Antibody variants against a MoaD/ThiS family protein

The target is a MoaD/ThiS family protein from Chitinophagaceae: MITVLFFGKLAEIAGAKAELQAVASTDELLEQLRLQYPALAAEKYIVAVDKKTITGNTSLTDHCTVALLPPFSGG

The starting antibody Fv, numbered sequentially along each chain: VH: QVQLVQSGAEVKKPGASVKVSCKASGYTFTDYDMHWVRQAPGQGLEWMGWIKPEDGETKYNEKFKGKATMTSDTSASTAYMELSSLRSDDTAVYYCARGGESGYDALDYWGQGTTVTVSS VL: DIVMTQSPSTLSASVGDRVTITCKASQSVAWLLAWYQQKPGKAPKLLISNADTLQSGVPSRFSGSGSGTEFTLTISSLQPDDFATYFCQQYMSETETFGQGTKLEIK

Predicted complex (target, then binder):
């Protein structure tokens, strides 16, 4: 199981927390999240894995925590 | 060695302006945000805003919009903060501090502080 | 703005004591909280980031815990070098805020 946390506006779309079956990568996880919560496709966010922000597709381990954070302003 | 070295103390009259500099060394200047924090005498810390040296984007604490202007010179690895229309309650120590790339980062290295005194 | 409230405002303690300082946020800041130490006439020094991550070079007697709205900084055995003012800071919101500070004094 992978725990996903949503913050700010993202929590209004998906709730504060979701539990998902383990997937191998953040790209796979984000694809599953967009299928379950289609409104996420229109949103920008920063991804963190176990409290560390990432910038690209990242391997996931079972029982890790993934967070989606609103970006600070334009970028 | 990451190091932030600020310009020296300033004494100003009300209505004047001051420009504080913060020269960075020991890291790639454009990879990190630069924050400014003030501390009035005997008071706590107050976040003023940040600048992204890479493109000049800024974010200000609403309290300091119109008071503070943050800029940077990437060729000199130096951040600047200008305070305009100084008043006695602008008397404080002003710090620059390095933030991370994402905006969700603590301030890991600080300048030594610049004391700005505004008196008639 | 997210208000950060520290307690106590002043703490008197002796060398060797275990000391705990708390920081409470007016709304959730997740793990996005740091602790700083400041000595008179000096800049703040980062001790702990992301609630519980010790900064390199900081003695292991310092530890942080908490998430969401309530956080603690603990010094397990107080040393003479630890008498200072301590600040928490949240960086969850676009406007970052500090707690008001806790002055740790020698008893």
């Amino acid at each position: 199981m992978i725990t996903v946390l949503f913050f700010g506006k993202l929590a209004e779309i998906a709730g504060a927390k979701a539990e998902l079956q383990a997937v191998a990568s953040t790209d796979e996880l984000l694809e599953q999240l967009r299928l379950q919560y289609p409104a996420l496709a229109a949103e920008k966010y920063i991804v963190a894995v176990d409290k560390k922000t990432i910038t690209g597709n990242t391997s996931l381990t079972d029982h890790c925590t993934v967070a989606l954070l609103p970006p600070f302003s334009g970028g | 060695q990451v190091q932030l070295v600020q310009s020296g103390a300033e004494v100003k009259k009300p209505g004047a302006s001051v420009k504080v500099s913060c020269k960075a060394s020991g890291y790639t200047f454009t990879d990190y945000d630069m924050h400014w924090v003030r501390q009035a005498p005997g008071q706590g810390l107050e976040w003023m805003g940040w600048i992204k040296p890479e493109d000049g984007e800024t974010k200000y604490n609403e309290k300091f919009k119109g008071k503070a202007t943050m800029t940077s010179d990437t060729s000199a690895s130096t951040a600047y903060m200008e305070l305009s229309s100084l008043r006695s309650d602008d008397t404080a120590v002003y710090y620059c501090a390095r933030g991370g790339e994402s905006g969700y980062d603590a301030l890991d290295y600080w300048g030594q502080g610049t004391t700005v005194t505004v008196s008639s | 703005d997210i208000v950060m409230t520290q307690s106590p405002s002043t703490l008197s303690a002796s060398v060797g004591d275990r000391v705990t300082i708390t920081c409470k946020a007016s709304q959730s800041v997740a793990w996005l909280l740091a602790w700083y130490q400041q000595k008179p006439g000096k800049a703040p020094k980062l001790l702990i980031s992301n609630a519980d991550t010790l900064q390199s070079g900081v003695p292991s007697r310092f530890s942080g815990s908490g998430s969401g709205t309530e956080f603690t900084l603990t010094i397990s055995s107080l040393q003479p070098d630890d008498f200072a003012t301590y600040f928490c800071q949240q960086y969850m919101s676009e406007t970052e805020t500090f707690g008001q500070g806790t002055k740790l004094e020698i008893k």

Every structure and binding verdict here comes from computation rather than experiment.

Trial 1 makes the edit light Trp31→Phe in the starting design, the first template. This CDR-L1 tryptophan lies against target Phe7, Lys51 and Ala67. The predicted effect is unfavorable for binding, and the edit is dropped. The variant cannot be placed reliably on the target, so its contacts are unknown. The smaller ring may be unable to span the same patch.

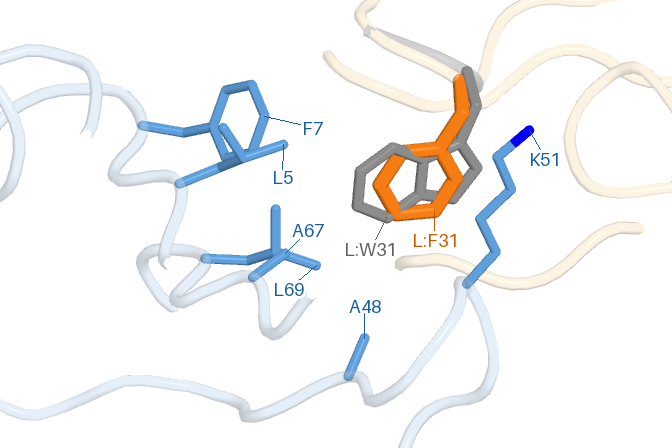
Light Trp31→Phe near target Phe7, Lys51 and Ala67, with the old side chain gray, the new one orange and target residues blue. In every panel, a dashed line is a polar contact in that particular model; the text goes by what most predictions agree on, which may be fewer bonds.

Trial 2 combines heavy Ser102→Gly/Tyr104→Leu with light Asn50→Asp/Met92→Leu. In CDR-H3, Tyr104 rests on target Ile46, Leu69, Pro70 and Phe72 and hydrogen-bonds to the Pro70 backbone. Light Met92 meets target Phe7 and Leu69, while the other two residues only graze the target. Against the template, the variant is predicted to bind more weakly, and it is set aside. No dependable pose emerges. Losing the tyrosine is a plausible cause, but the four edits cannot be separated.

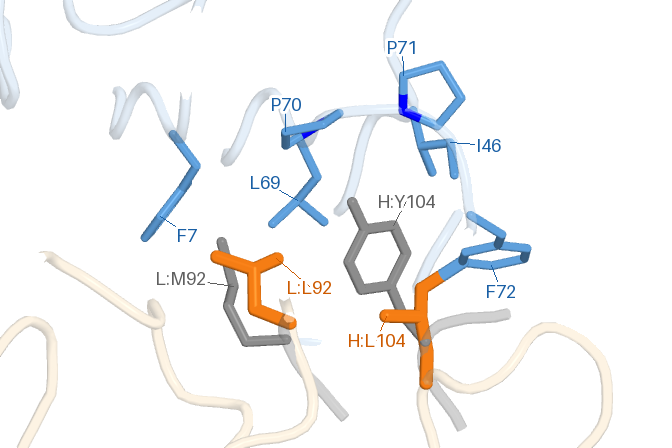
Heavy Tyr104→Leu and light Met92→Leu with target Phe7, Ile46, Leu69, Pro70 and Phe72.

Trial 3 pairs heavy Asp33→Tyr in CDR-H1 with light Thr53→Asp in CDR-L2. Neither original residue touches the target consistently. The pair appears beneficial to predicted binding, and the variant becomes the template. Light Asp53 forms a salt bridge with target Lys52, and heavy Tyr33 brushes target Phe72. Heavy Glu57 and Ser102 also settle against target Ser73 and Thr53, respectively. Light Asp52 already pairs with target Lys51, so matching the next lysine with a second carboxylate probably helps, although neither edit is tested alone.

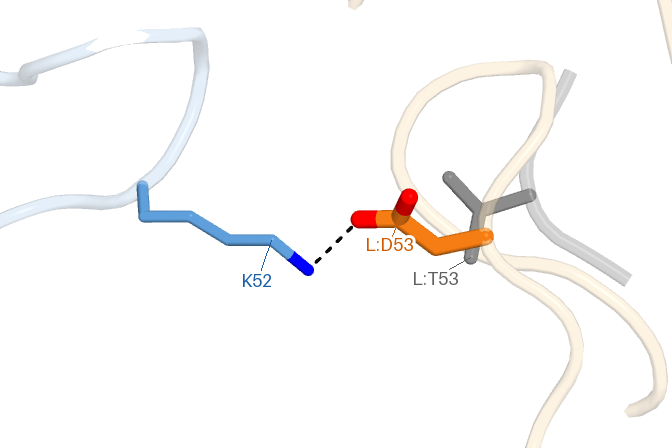
Light Thr53→Asp beside target Lys52.

Trial 4 applies light Trp31→Phe to the new template, where the tryptophan still covers target Phe7, Lys51 and Ala67. For this edit, the computed binding verdict is strongly unfavorable, and the tryptophan stays. The variant has no trustworthy pose to inspect, but the edits from trial 3 apparently do not make the larger ring dispensable.

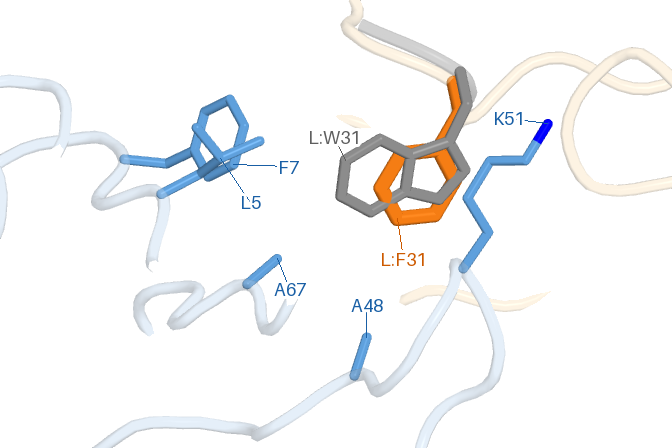
Light Trp31→Phe among target Leu5, Phe7, Ala48, Lys51 and Ala67.

Trial 5 introduces light Asn50→Gln/Met92→Phe. Asn50, in CDR-L2, hydrogen-bonds to the backbone of target Lys51, and Met92, in CDR-L3, leans on target Phe7. The expected effect on binding is unfavorable, so the template stands. Light Phe92 still meets Phe7, Gln50 bonds to Lys51 through its own backbone, and Trp31 gains target Ala48. However, heavy Ser102 no longer sits against target Ile46 and Thr53, nor heavy Glu57 against target Ser73. The bulkier light-chain residues may shift the Fv at the heavy chain's expense.

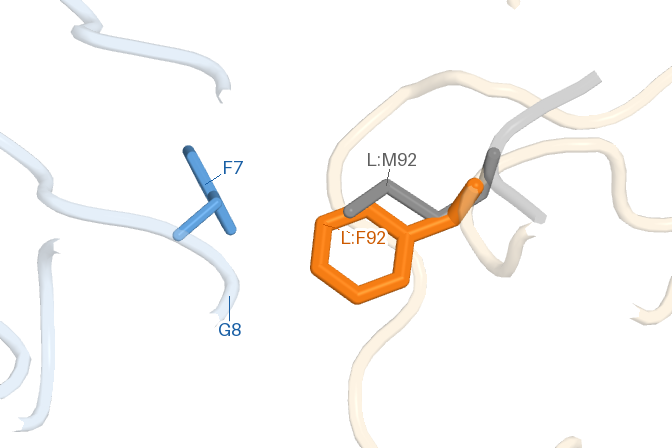
Light Met92→Phe beside target Phe7 and Gly8.

Trial 6 joins heavy Ser102→Gly/Tyr104→Leu to light Trp31→Phe/Asn50→Asp. The serine contacts target Ile46 and Thr53, the tyrosine covers the patch around target Pro70, and both light-chain residues engage target Lys51. Compared with the template, this variant is predicted to bind much more weakly and is discarded. Its placement is uncertain. Shrinking two large aromatic side chains together probably costs considerable packing, though no single edit can be blamed.

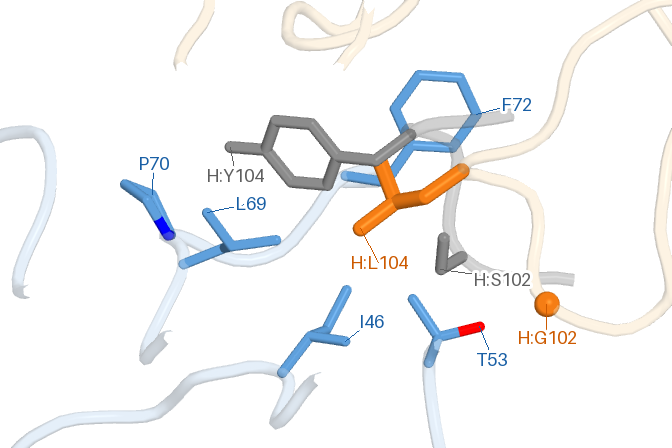
Heavy Ser102→Gly/Tyr104→Leu with target Ile46, Thr53, Leu69, Pro70 and Phe72.

Trial 7 tests heavy Tyr104→Phe alone. The tyrosine lies on target Ile46, Leu69, Pro70 and Phe72, with a hydrogen bond to the Pro70 backbone. The edit appears highly detrimental to modelled binding and is not kept. No reliable complex is obtained. Because phenylalanine lacks only the hydroxyl, the result suggests that this group's hydrogen bond fixes the ring on an otherwise nonpolar surface.

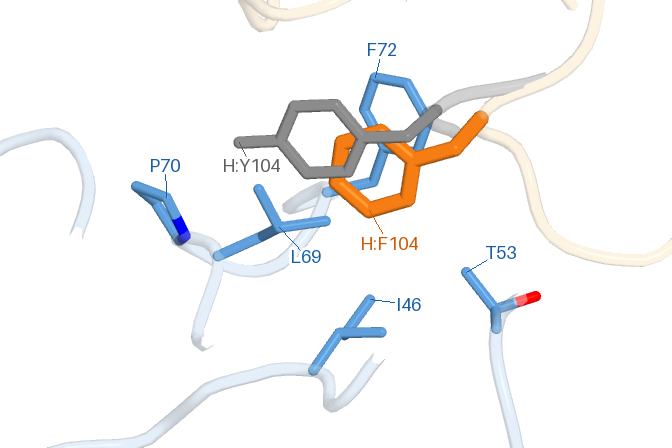
Heavy Tyr104→Phe near target Ile46, Leu69, Pro70 and Phe72.

Trial 8 isolates light Asn50→Asp, replacing the amide that bonds to the backbone of target Lys51. Here the predicted binding verdict is strongly unfavorable, and the asparagine remains. Asp50 reaches Lys51 through its own backbone instead. Light Trp31 trades target Phe7 for Ala48, light Met92 gains target Leu69, and heavy Ser102 loses target Ile46 and Thr53. An acid might seem suited to the nearby lysines, but a carboxylate cannot donate a hydrogen bond to a backbone carbonyl. Since glutamine also loses the original bond in trial 5, both donor chemistry and length probably matter.

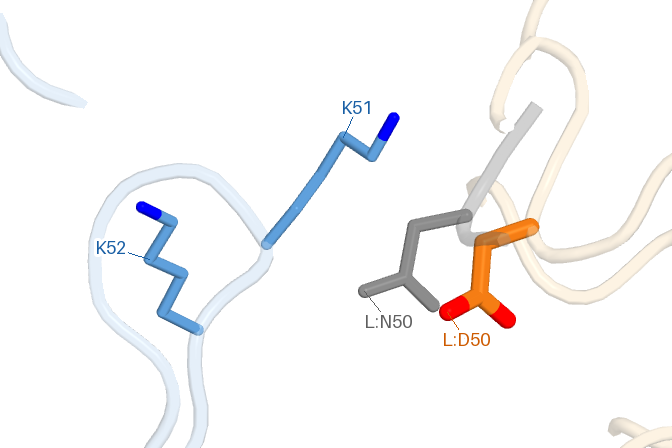
Light Asn50→Asp beside target Lys51 and Lys52.

Trial 9 makes heavy Glu57→Arg/Gly103→Tyr and light Asp52→Gln/Glu96→Val. Heavy Glu57 touches and hydrogen-bonds to target Ser73, light Asp52 forms a salt bridge with target Lys51, and the other two skim target Phe72. The computed effect is very unfavorable for binding, and none of the edits is retained. Without a credible pose the cause stays open. Candidates include the lost salt bridge and crowding where a ring replaces glycine.

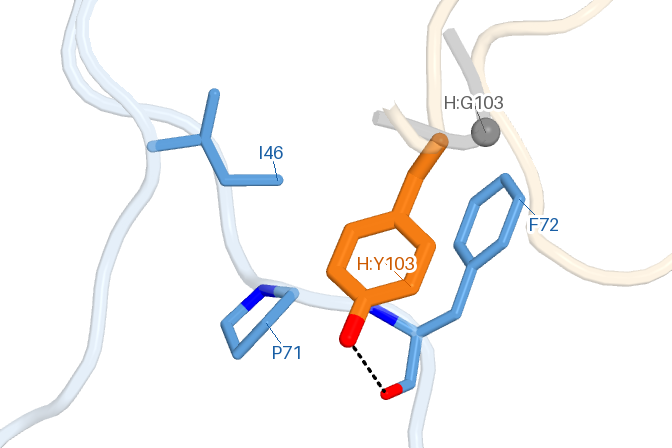
Heavy Gly103→Tyr with target Ile46, Pro71 and Phe72.

Trial 10 makes the single edit heavy Glu57→Val in CDR-H2, where the glutamate lies against target Ser73 and hydrogen-bonds to it. Relative to the template, the variant is predicted to bind much more tightly, and it becomes the new template. Valine itself only grazes target Ser73 and Gly74. The gains lie with its neighbors: heavy Trp50 and Lys59 close against target Gly74, and heavy Thr58 makes a backbone-to-backbone hydrogen bond with target Gly75. Replacing the long, charged side chain with a compact nonpolar one seems to let the target's C-terminal tail lie along CDR-H2. Giving up one hydrogen bond can thus allow a better arrangement nearby.

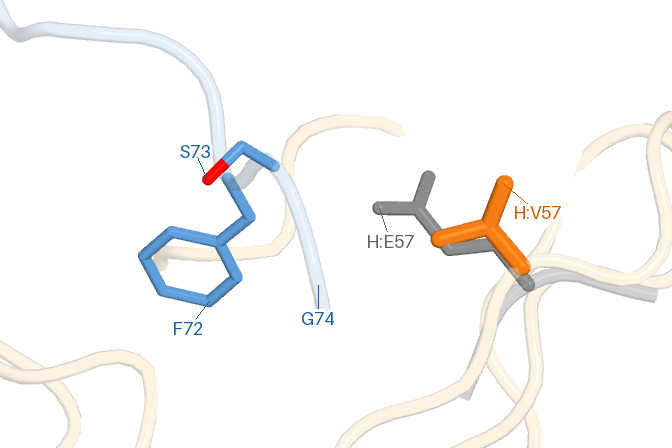
Heavy Glu57→Val beside target Phe72, Ser73 and Gly74.

Trial 11 tries heavy Tyr104→Phe in this template, where the tyrosine keeps its nonpolar contacts and its bond to the target Pro70 backbone. The edit appears severely detrimental to predicted binding and is rejected. As in trial 7, the variant finds no convincing pose, which suggests that the added contacts with the tail cannot substitute for the hydroxyl.

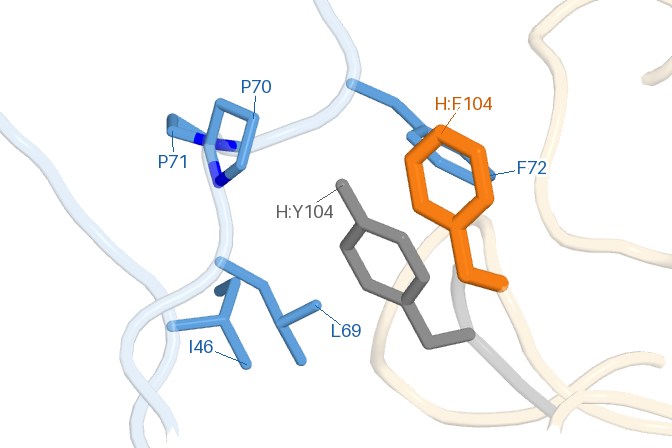
Heavy Tyr104→Phe, laid onto the template's pose, near target Ile46, Leu69, Pro70 and Phe72.

Trial 12 couples heavy Val57→Thr with light Glu94→Ser. The valine lightly touches target Ser73 and Gly74. The glutamate, in CDR-L3, hydrogen-bonds to the backbone of both and rests on target Phe72. Looking at this pair, the modelled binding verdict is strongly unfavorable, and the template is unchanged. Light Ser94 keeps the Phe72 contact without the hydrogen bonds, and heavy Thr57 brushes only Ser73. The contacts gained with Gly74 and Gly75 in trial 10 disappear, although heavy Trp50 picks up Ser73 and light Glu96 moves onto Phe72. Serine is probably too short to hold the tail, but the more polar threonine may also contribute.

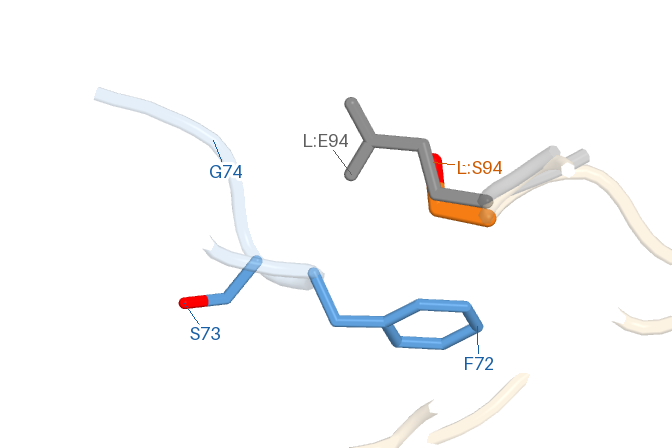
Light Glu94→Ser with target Phe72, Ser73 and Gly74.

Trial 13 combines heavy Trp50→Tyr/Ser102→His/Asp105→Glu with light Glu96→Gln. Heavy Trp50 contacts target Phe72 and Gly74, and Ser102 contacts target Ile46 and Thr53. Heavy Asp105 just reaches Thr53, and light Glu96 just reaches Phe72. The predicted effect is favorable for binding, and all four edits enter the template. Heavy His102 keeps the serine's contacts and adds packing and a hydrogen bond with target Thr55, while Glu105 hydrogen-bonds to Thr53. Heavy Tyr50 retains only Phe72, and light Gln96 remains marginal. Longer polar side chains reaching the two threonines are the likeliest explanation, though the credit belongs to the set.

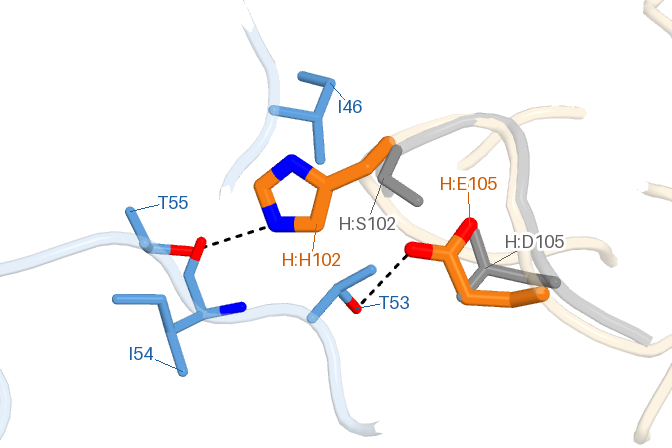
Heavy Ser102→His/Asp105→Glu with target Ile46, Thr53, Ile54 and Thr55.

Trial 14 introduces heavy Tyr104→Trp/Glu105→Tyr, replacing the ring on the target's Pro70 patch and the acid bonded to target Thr53. Set against the template, the variant is expected to bind far more weakly and is dropped. Trp104 keeps the Pro70 bond and reaches target Phe7 and Gly8 but leaves Ile46, while Tyr105 makes no lasting contact. Heavy Tyr33 and light Trp31 and Leu32 gain contacts, yet heavy His102 loses target Thr55 and light Ala30 loses target Phe7. The two larger residues may tilt the Fv away from the threonines, at a cost the new contacts do not repay.

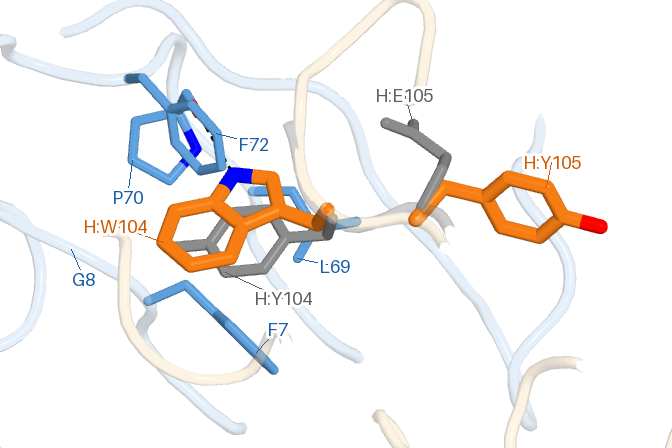
Heavy Tyr104→Trp/Glu105→Tyr, with the old binder laid onto the new pose, near target Phe7, Gly8, Leu69, Pro70 and Phe72.

Trial 15 makes light Trp31→Phe in the current template, where the tryptophan covers target Phe7, Lys51 and Ala67 and also hydrogen-bonds to the Lys51 backbone. The edit appears detrimental to computed binding and is not carried forward. Phe31 touches only Lys51 and makes no hydrogen bond. This supports the inference that the site favors the breadth of the indole, and perhaps its NH donor too.

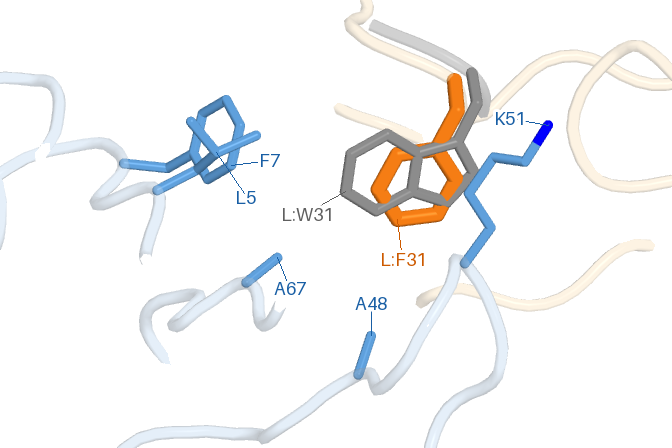
Light Trp31→Phe with target Leu5, Phe7, Ala48, Lys51 and Ala67.

Trial 16 combines heavy His102→Gly/Tyr104→Leu with light Thr95→Ser/Gln96→Glu. The histidine engages target Ile46, Thr53 and Thr55, and the tyrosine covers the Pro70 patch. Light Thr95 has no consistent contact, and Gln96 grazes target Phe72. For this set, the predicted binding verdict is strongly unfavorable, and the template is retained. No pose is reliable enough to read, but removing two well-connected CDR-H3 side chains probably matters more than the peripheral light-chain edits.

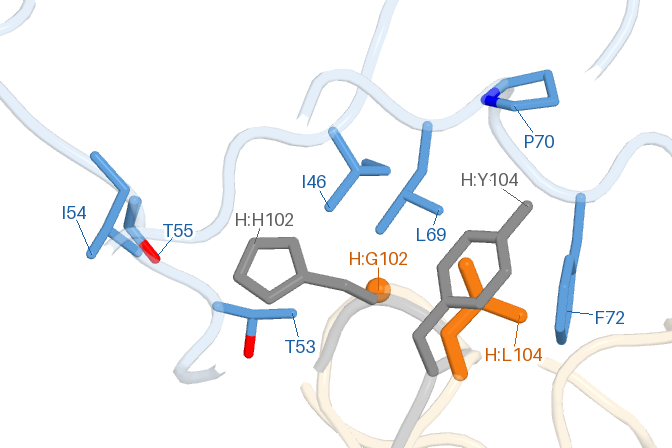
Heavy His102→Gly/Tyr104→Leu, laid onto the template's pose, near target Ile46, Thr53, Thr55, Pro70 and Phe72.

The best design overall is the variant from trial 13, which is predicted to bind far better than the start. It carries heavy Asp33→Tyr/Trp50→Tyr/Glu57→Val/Ser102→His/Asp105→Glu and light Thr53→Asp/Glu96→Gln.

Its sequence is: VH: QVQLVQSGAEVKKPGASVKVSCKASGYTFTDYYMHWVRQAPGQGLEWMGYIKPEDGVTKYNEKFKGKATMTSDTSASTAYMELSSLRSDDTAVYYCARGGEHGYEALDYWGQGTTVTVSS VL: DIVMTQSPSTLSASVGDRVTITCKASQSVAWLLAWYQQKPGKAPKLLISNADDLQSGVPSRFSGSGSGTEFTLTISSLQPDDFATYFCQQYMSETQTFGQGTKLEIK

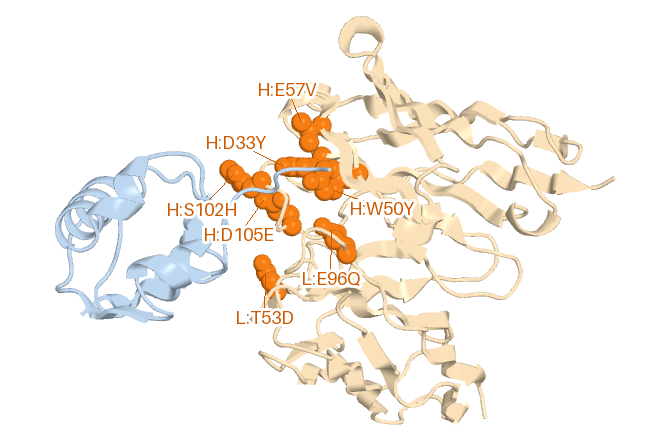
The whole final complex, with the target pale blue, the binder pale orange and the side chains that differ from the start as orange spheres.

The predictions favor a binder built on two aromatic anchors. Tyrosine at heavy 104 covers target Ile46, Leu69, Pro70 and Phe72, and tryptophan at light 31 spans target Phe7, Lys51 and Ala67. Each also hydrogen-bonds to the target backbone. At target Lys51 and Lys52, the favored arrangement is asparagine at light 50 for the backbone and aspartates at light 52 and 53 for the charges.

Along the target's tail, the predictions prefer a compact valine at heavy 57, with heavy Thr58 and Lys59 meeting the terminal glycines and a glutamate at light 94 reaching the backbone. With support only from combined edits, they also favor histidine at heavy 102 and glutamate at heavy 105 for target Thr53 and Thr55, tyrosines at heavy 33 and 50 around target Phe72, and methionine at light 92 against target Phe7. They argue against phenylalanine at either anchor, aspartate at light 50, glutamate at heavy 57, and enlarging heavy 104 and 105 together.